# Reshaping a minibinder against a Streptomyces TlpA family reductase

The starting design was a 64-residue minibinder that laid two strands and a helix against its target, a TlpA family protein disulfide reductase from Streptomyces.

Target sequence: MKEGERPPAPDFSGTTLEGRTVHLSDYRGEVVVVNAWASWCGPCRIEAPELKKIQQRWKSRGLQVLGIDHDNNRADALAFQHDHHLGYPSLHDPSGRQALKLPHGLVNPQSLPFTIVVDEDGRIAAAQMGAVTATALRKAVTPLLRAAGKTPAAS

Starting binder: SKYSISIEAEYLGGHEFLVFRLRSNKDGKPKVEAYLLYKDVKNPKLLRRALEFFLKIVKAFKAQ

The predicted pose of the binder on its target:
Amino acid sequence: MKEGERPPAPDFSGTTLEGRTVHLSDYRGEVVVVNAWASWCGPCRIEAPELKKIQQRWKSRGLQVLGIDHDNNRADALAFQHDHHLGYPSLHDPSGRQALKLPHGLVNPQSLPFTIVVDEDGRIAAAQMGAVTATALRKAVTPLLRAAGKTPAAS
Amino acid sequence: SKYSISIEAEYLGGHEFLVFRLRSNKDGKPKVEAYLLYKDVKNPKLLRRALEFFLKIVKAFKAQ
Repeated sequence: MKEGERPPAPDFSGTTLEGRTVHLSDYRGEVVVVNAWASWCGPCRIEAPELKKIQQRWKSRGLQVLGIDHDNNRADALAFQHDHHLGYPSLHDPSGRQALKLPHGLVNPQSLPFTIVVDEDGRIAAAQMGAVTATALRKAVTPLLRAAGKTPAAS
Repeated sequence: SKYSISIEAEYLGGHEFLVFRLRSNKDGKPKVEAYLLYKDVKNPKLLRRALEFFLKIVKAFKAQ
């Protein structure tokens, strides 16, 4: 999305799978990749290593991945997070209410996965339904990290 | 009825999925899609979780 077209992101808020309270606004100054997932979701399982790669490469350079887990059972989600070494926090949202806060037409909040990219000022810069790749995420976040005064690794 | 449920095999991006779908009979558009990797169908925990998610949302649509 162009800079002038970026709506404010909702302040996604709640308890992580580990029990910690998190608000999206806690990450102002960083580029945040918000990813909706569930442990059983096939495309979510395919994209998880790609999200892990982005978090691992860029977490020290002003990027944060924040998951929104839609599993009914928190223990199932926590086990998936541990077993696959996701390495980033996820809010537990079995009701799907966090996704309903998004501006209409960006994603289908009843389908998984979706990903939004939130810039350093808390505005939605990109949104995608379906699985993402590390390459697509890098292309989306690199301009935002540069605008935030961060220096991305050479391609 | 207002909605139709289907279970379909679908090949996307080099992967095979089993897909549970709820479609509106008015316009044929999907309201809910739950994608399970085909290889995961034999895992009863993953199948159960996918069905629980799907049926919960189907119930919410039918209560409307």

Binder strands 2 and 3 covered a helical patch formed by target G42, P43 and I46. Binder helix 1 lay across target W40 and reached toward D76, N72 and Q110. All structures and binding changes here were computed, with nothing measured at the bench. Each variant was built on, and compared with, the best design so far, which we'll call the baseline.

## 1. L37K

The L37K variant showed sharply reduced predicted binding. On binder strand 3, leucine had rested against target G42 and I46, whereas with lysine the binder could not be placed reliably. A charge probably suited this nonpolar patch poorly.

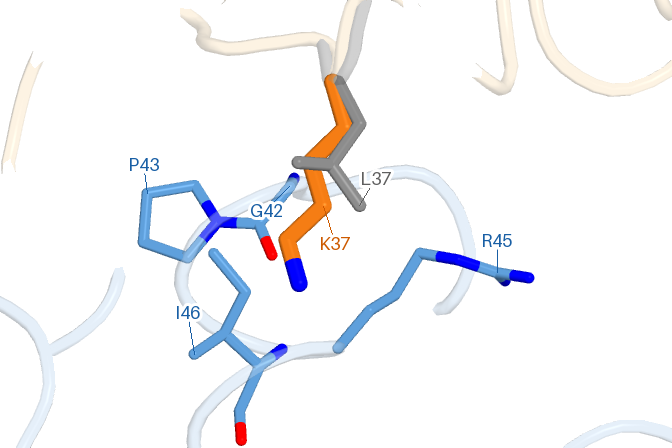
L37K overlaid on the earlier pose, with the old side chain gray, the new one orange, and target G42, P43, R45 and I46 blue. Throughout, dashed lines are the polar contacts of just the one model drawn; a bond that most other predictions lack is treated as absent in the text.

## 2. L37S

Binding was modelled for L37S, which hurt it badly. Again, leucine's contacts with target G42 and I46 gave way to an uncertain pose. Since both a long charged residue and a small polar one failed, the position seemed to need hydrophobic bulk.

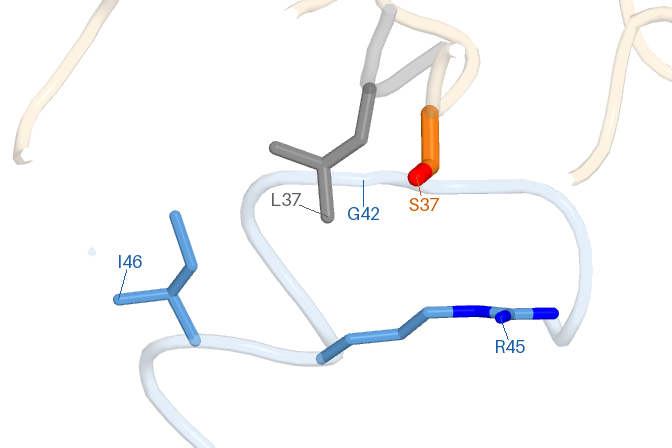
L37S beside target G42, R45 and I46.

## 3. L36V

Swapping in L36V left predicted binding about the same. Both side chains only grazed target W40 and G42 from strand 3. Binder K45 gained a salt bridge to target D76, while binder R49 loosened its contact with target S39 and D76. The baseline stayed put.

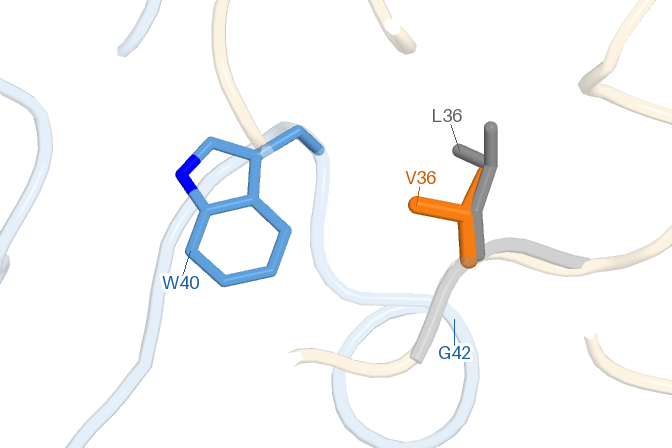
L36V near target W40 and G42.

## 4. R49E

The R49E variant showed far weaker computed binding. From helix 1, arginine had hydrogen-bonded to target S39, leaned on W40 and formed a salt bridge with D76. Glutamate yielded no dependable complex, plausibly because it set one negative charge against another.

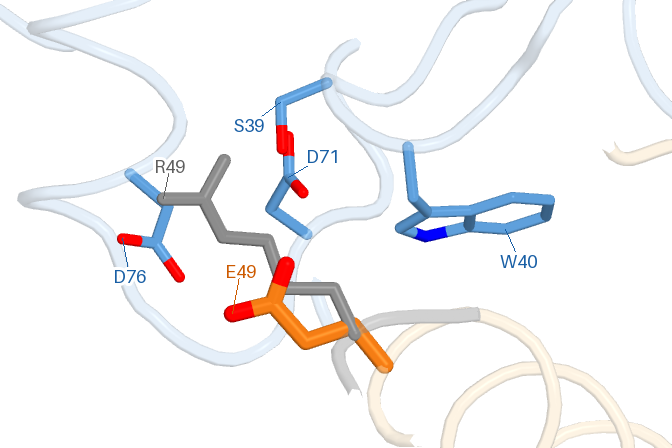
R49E with target S39, W40, D71 and D76.

## 5. A34K

Binding was evaluated for A34K, and the prediction fell steeply. This strand 3 alanine had sat against target W40, and with lysine no convincing arrangement emerged. There was probably too little room for a long, charged side chain.

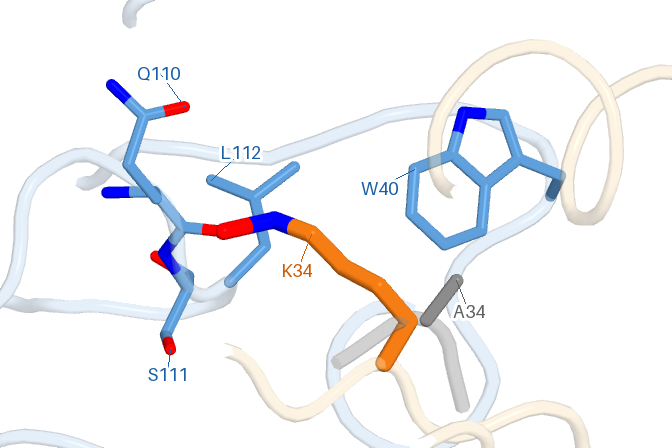
A34K among target W40, Q110, S111 and L112.

## 6. K56I

Swapping in K56I made for a weaker predicted binder. The helix 1 lysine had donated hydrogen bonds to target N72 and the backbone of P94. Isoleucine, with no side-chain donor, merely brushed N72, which likely explained the drop.

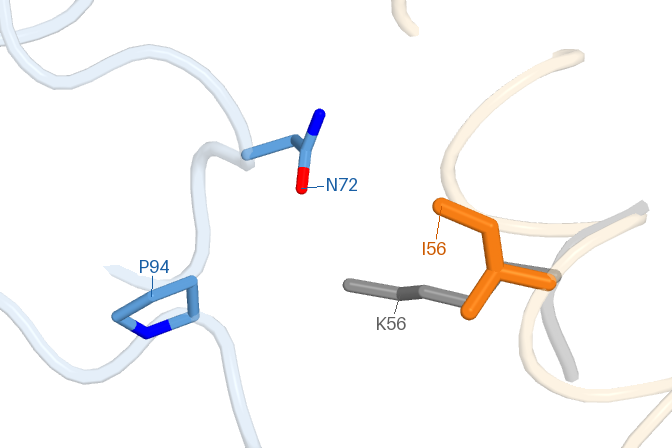
K56I beside target N72 and P94.

## 7. R49G

The R49G variant showed improved predicted binding and became the baseline. Arginine's contacts disappeared, but the glycine backbone hydrogen-bonded to target W40, and binder K45 took over the salt bridge to target D76. Binder L37 slipped off target I46.

Glycine usually costs a helix some stability, so why the gain? Perhaps removing the side chain let the backbone settle closer to the target's tryptophan.

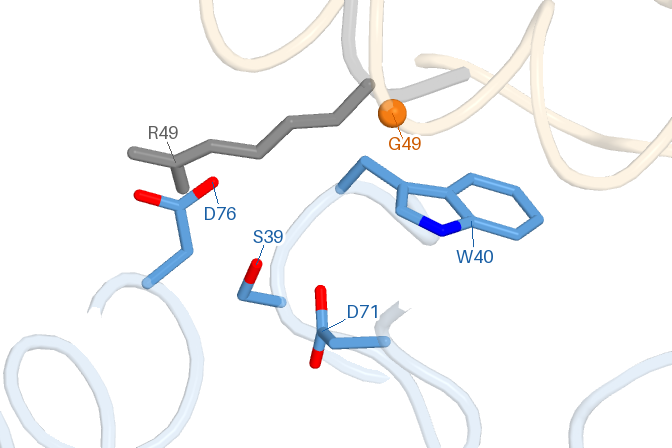
R49G with target S39, W40, D71 and D76.

## 8. E33I

Binding was computed for E33I, which weakened it. Both residues hydrogen-bonded to target S111 through their backbone on strand 3, so the contacts did not explain the loss.

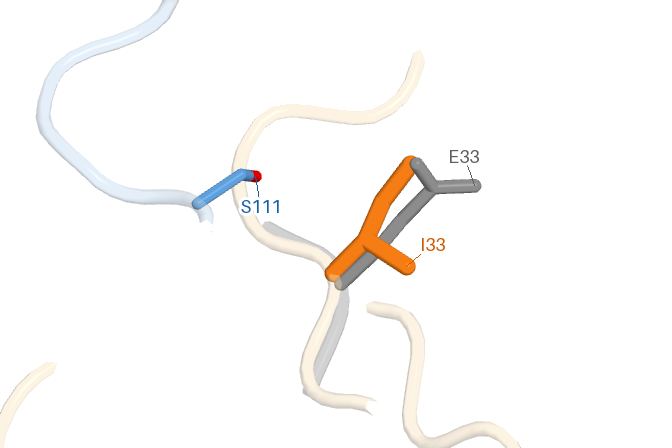
E33I next to target S111.

## 9. L46I

Swapping in L46I gave a binder predicted to be about as good. Either isomer rested on target W40 from helix 1, suggesting some freedom in hydrophobic shape. Binder L37 regained contact with target I46, but the substitution was not kept.

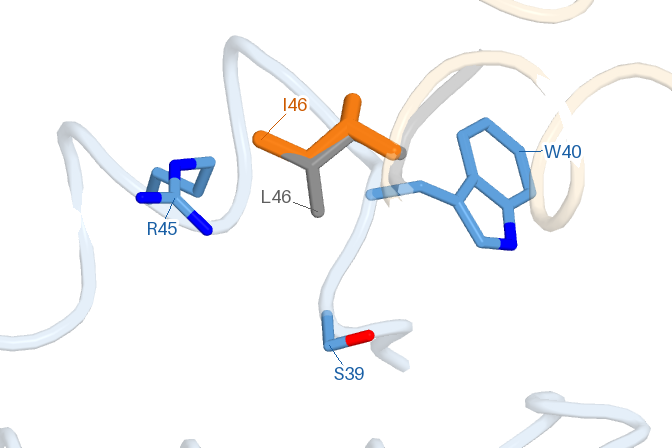
Binder L46I near target S39, W40 and R45.

## 10. L36N

The L36N variant showed reduced modelled binding. Where leucine had skimmed the surface, asparagine hydrogen-bonded to the backbone of target W40, and binder L37 again reached target I46. However, binder G49 lost its own bond to target W40, apparently a poor exchange.

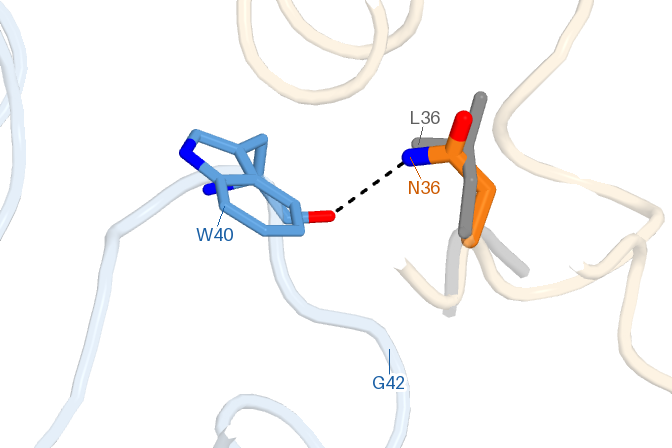
L36N beside target W40 and G42.

## 11. F61V

Binding was evaluated for F61V, which neither helped nor hurt the prediction appreciably. The helix 1 phenylalanine had only just reached target Q110, and valine made no lasting contact, so there was probably little to lose. The baseline retained F61.

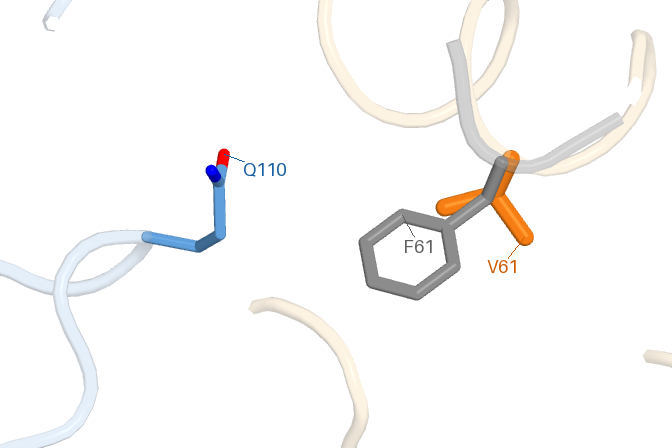
F61V near target Q110.

## 12. G49V

Swapping in G49V left a far weaker predicted binder. Glycine's backbone had bonded to target W40, while valine produced no trustworthy pose. Its branched side chain may have crowded that approach. The original arginine was larger, but it was flexible and could compensate by pairing with target D76, as neither valine nor glutamate could.

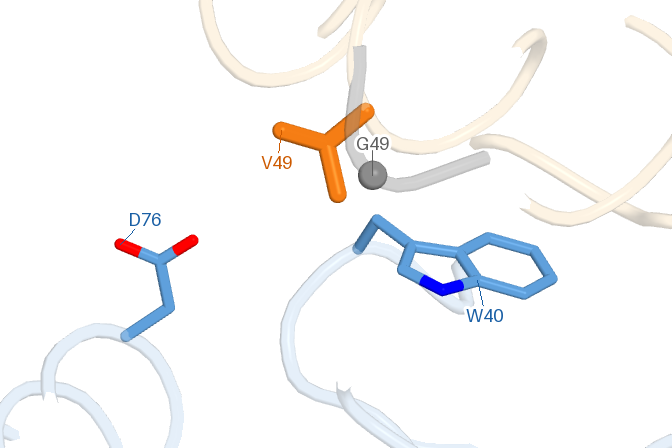
G49V with target W40 and D76.

## 13. K45Y

The K45Y variant showed lower predicted affinity. On helix 1, lysine had lain against target D76 and paired with its charge, whereas tyrosine found no stable partner. With binder R49 already gone, this likely left the target's aspartate without a countercharge from the binder.

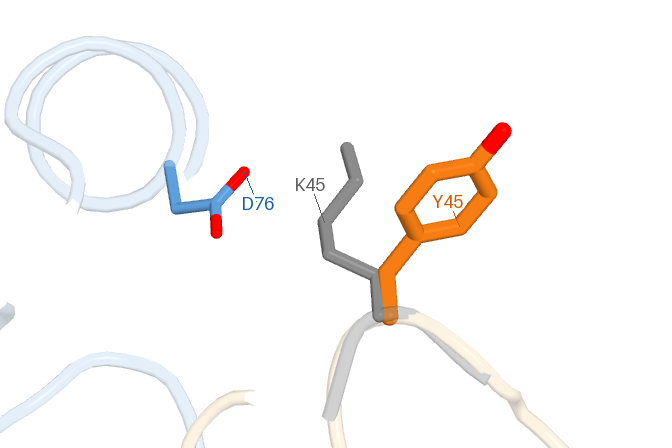
K45Y next to target D76.

## 14. I57Q

Binding was modelled for I57Q, which helped it, and the substitution joined R49G in the baseline. Isoleucine on helix 1 had simply leaned on target Q110. Glutamine kept that contact and added hydrogen bonds to it through both side chain and backbone.

On strand 3, binder V32 now met target Q110 too, and binder E33 paired with it backbone to backbone. An amide seemed the better match for this polar loop.

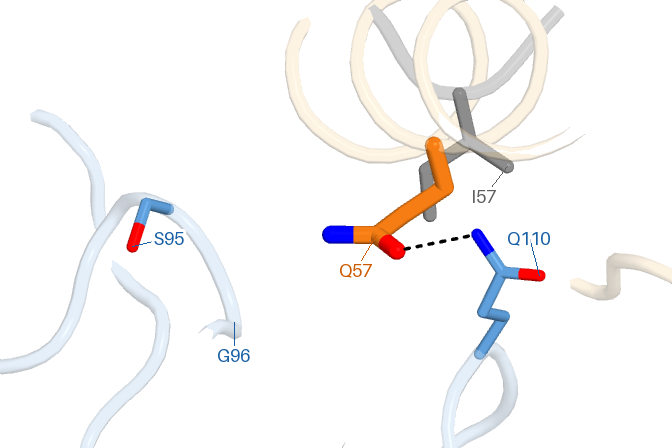
I57Q among target S95, G96 and Q110.

## 15. A50Q

Swapping in A50Q weakened the expected binding. This helix 1 position still touched target W40, but binder V32 and E33 lost their new contacts with target Q110. The larger side chain may have nudged the whole binder out of position.

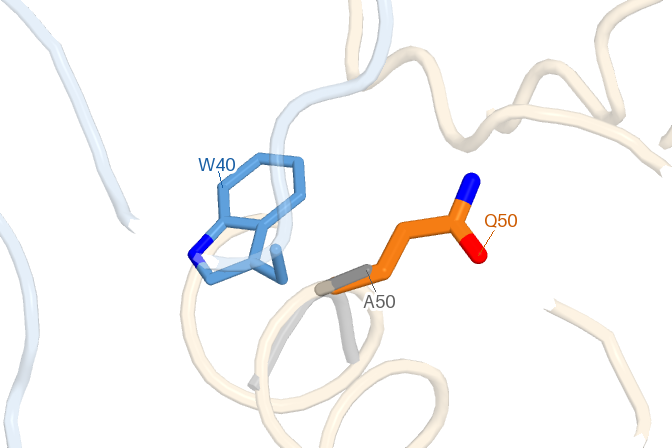
A50Q beside target W40.

## 16. E33A

The E33A variant showed essentially unchanged predicted binding and was not adopted. Alanine kept the backbone bond to target S111, although the one to target Q110 disappeared, as did binder F61's contact there. The glutamate side chain thus looked dispensable, and isoleucine's earlier penalty may have reflected its branched shape.

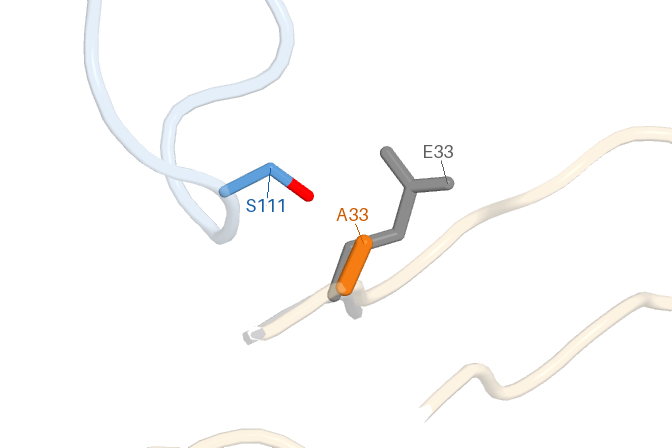
E33A next to target S111.

## 17. V32E

Binding was computed for V32E, which hurt it. Like valine, glutamate lay against target Q110, but neighbouring backbone hydrogen bonds were lost, from binder K31 to target N108 and from binder E33 to target Q110 and S111. The charge possibly disturbed how strand 3 lined up with this loop.

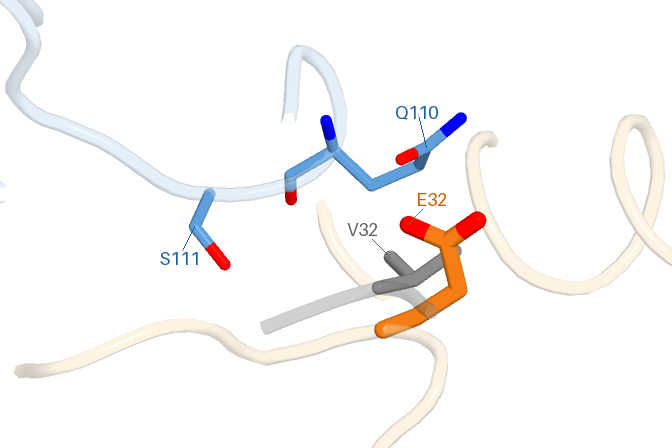
V32E with target Q110 and S111.

## 18. F17R

Swapping in F17R produced a much weaker predicted binder. From strand 2, phenylalanine had covered target G42, P43 and I46, of which arginine reached only P43. Binder L36 gained contact with target W40, and binder E33 lost its backbone bond to target S111. As at binder position 37, a charged residue seemed a poor cover for this patch.

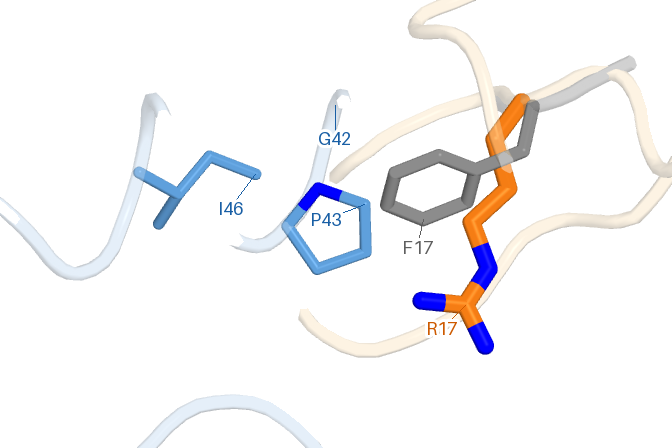
F17R beside target G42, P43 and I46.

## 19. F53Y

The F53Y variant showed stronger predicted binding and was carried forward. The helix 1 ring stayed against target W40, H70 and L112, gave up Q110, and gained a hydrogen bond to the backbone of S111. Binder Q57 also bonded to the backbone of target S95, while binder E33 lost its backbone bond to target S111. Tyrosine's hydroxyl probably added a polar anchor while preserving most of the aromatic packing.

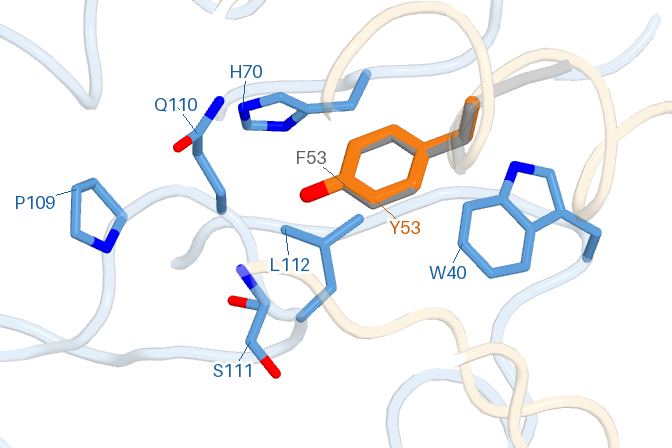
F53Y among target W40, H70, P109, Q110, S111 and L112.

## What this target wants from a binder

The best design was R49G+I57Q+F53Y, predicted to bind far better than the start, with a confidently modelled interface.

Final binder: SKYSISIEAEYLGGHEFLVFRLRSNKDGKPKVEAYLLYKDVKNPKLLRGALEYFLKQVKAFKAQ

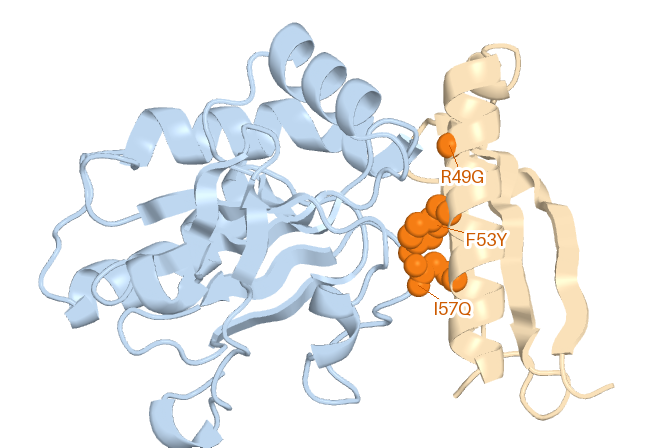
The final complex, with the target pale blue, the binder pale orange, and side chains changed from the start as orange spheres.

The predictions favored hydrophobic cover over target G42, P43 and I46, supplied by binder F17 and L37. Around target W40, they favored small binder residues at 34, 49 and 50, leucine or isoleucine at 46, and a tyrosine at 53 that could both pack and hydrogen-bond.

Around that core, they preferred matched polar partners: binder K45 near target D76, binder K56 at target N72 and P94, and binder Q57 at target Q110 and S95. Binder strand 3 did better along the target's Q110 loop with valine than with glutamate at 32, while alanine at 33 and valine at 36 or 61 were tolerated.

The changes to avoid most, by these predictions, were charged or polar replacements at binder positions 17 and 37, lysine at 34, and glutamate or valine at 49. A new hydrogen bond did not guarantee a gain, and seemed to pay when the close fit around target W40 survived.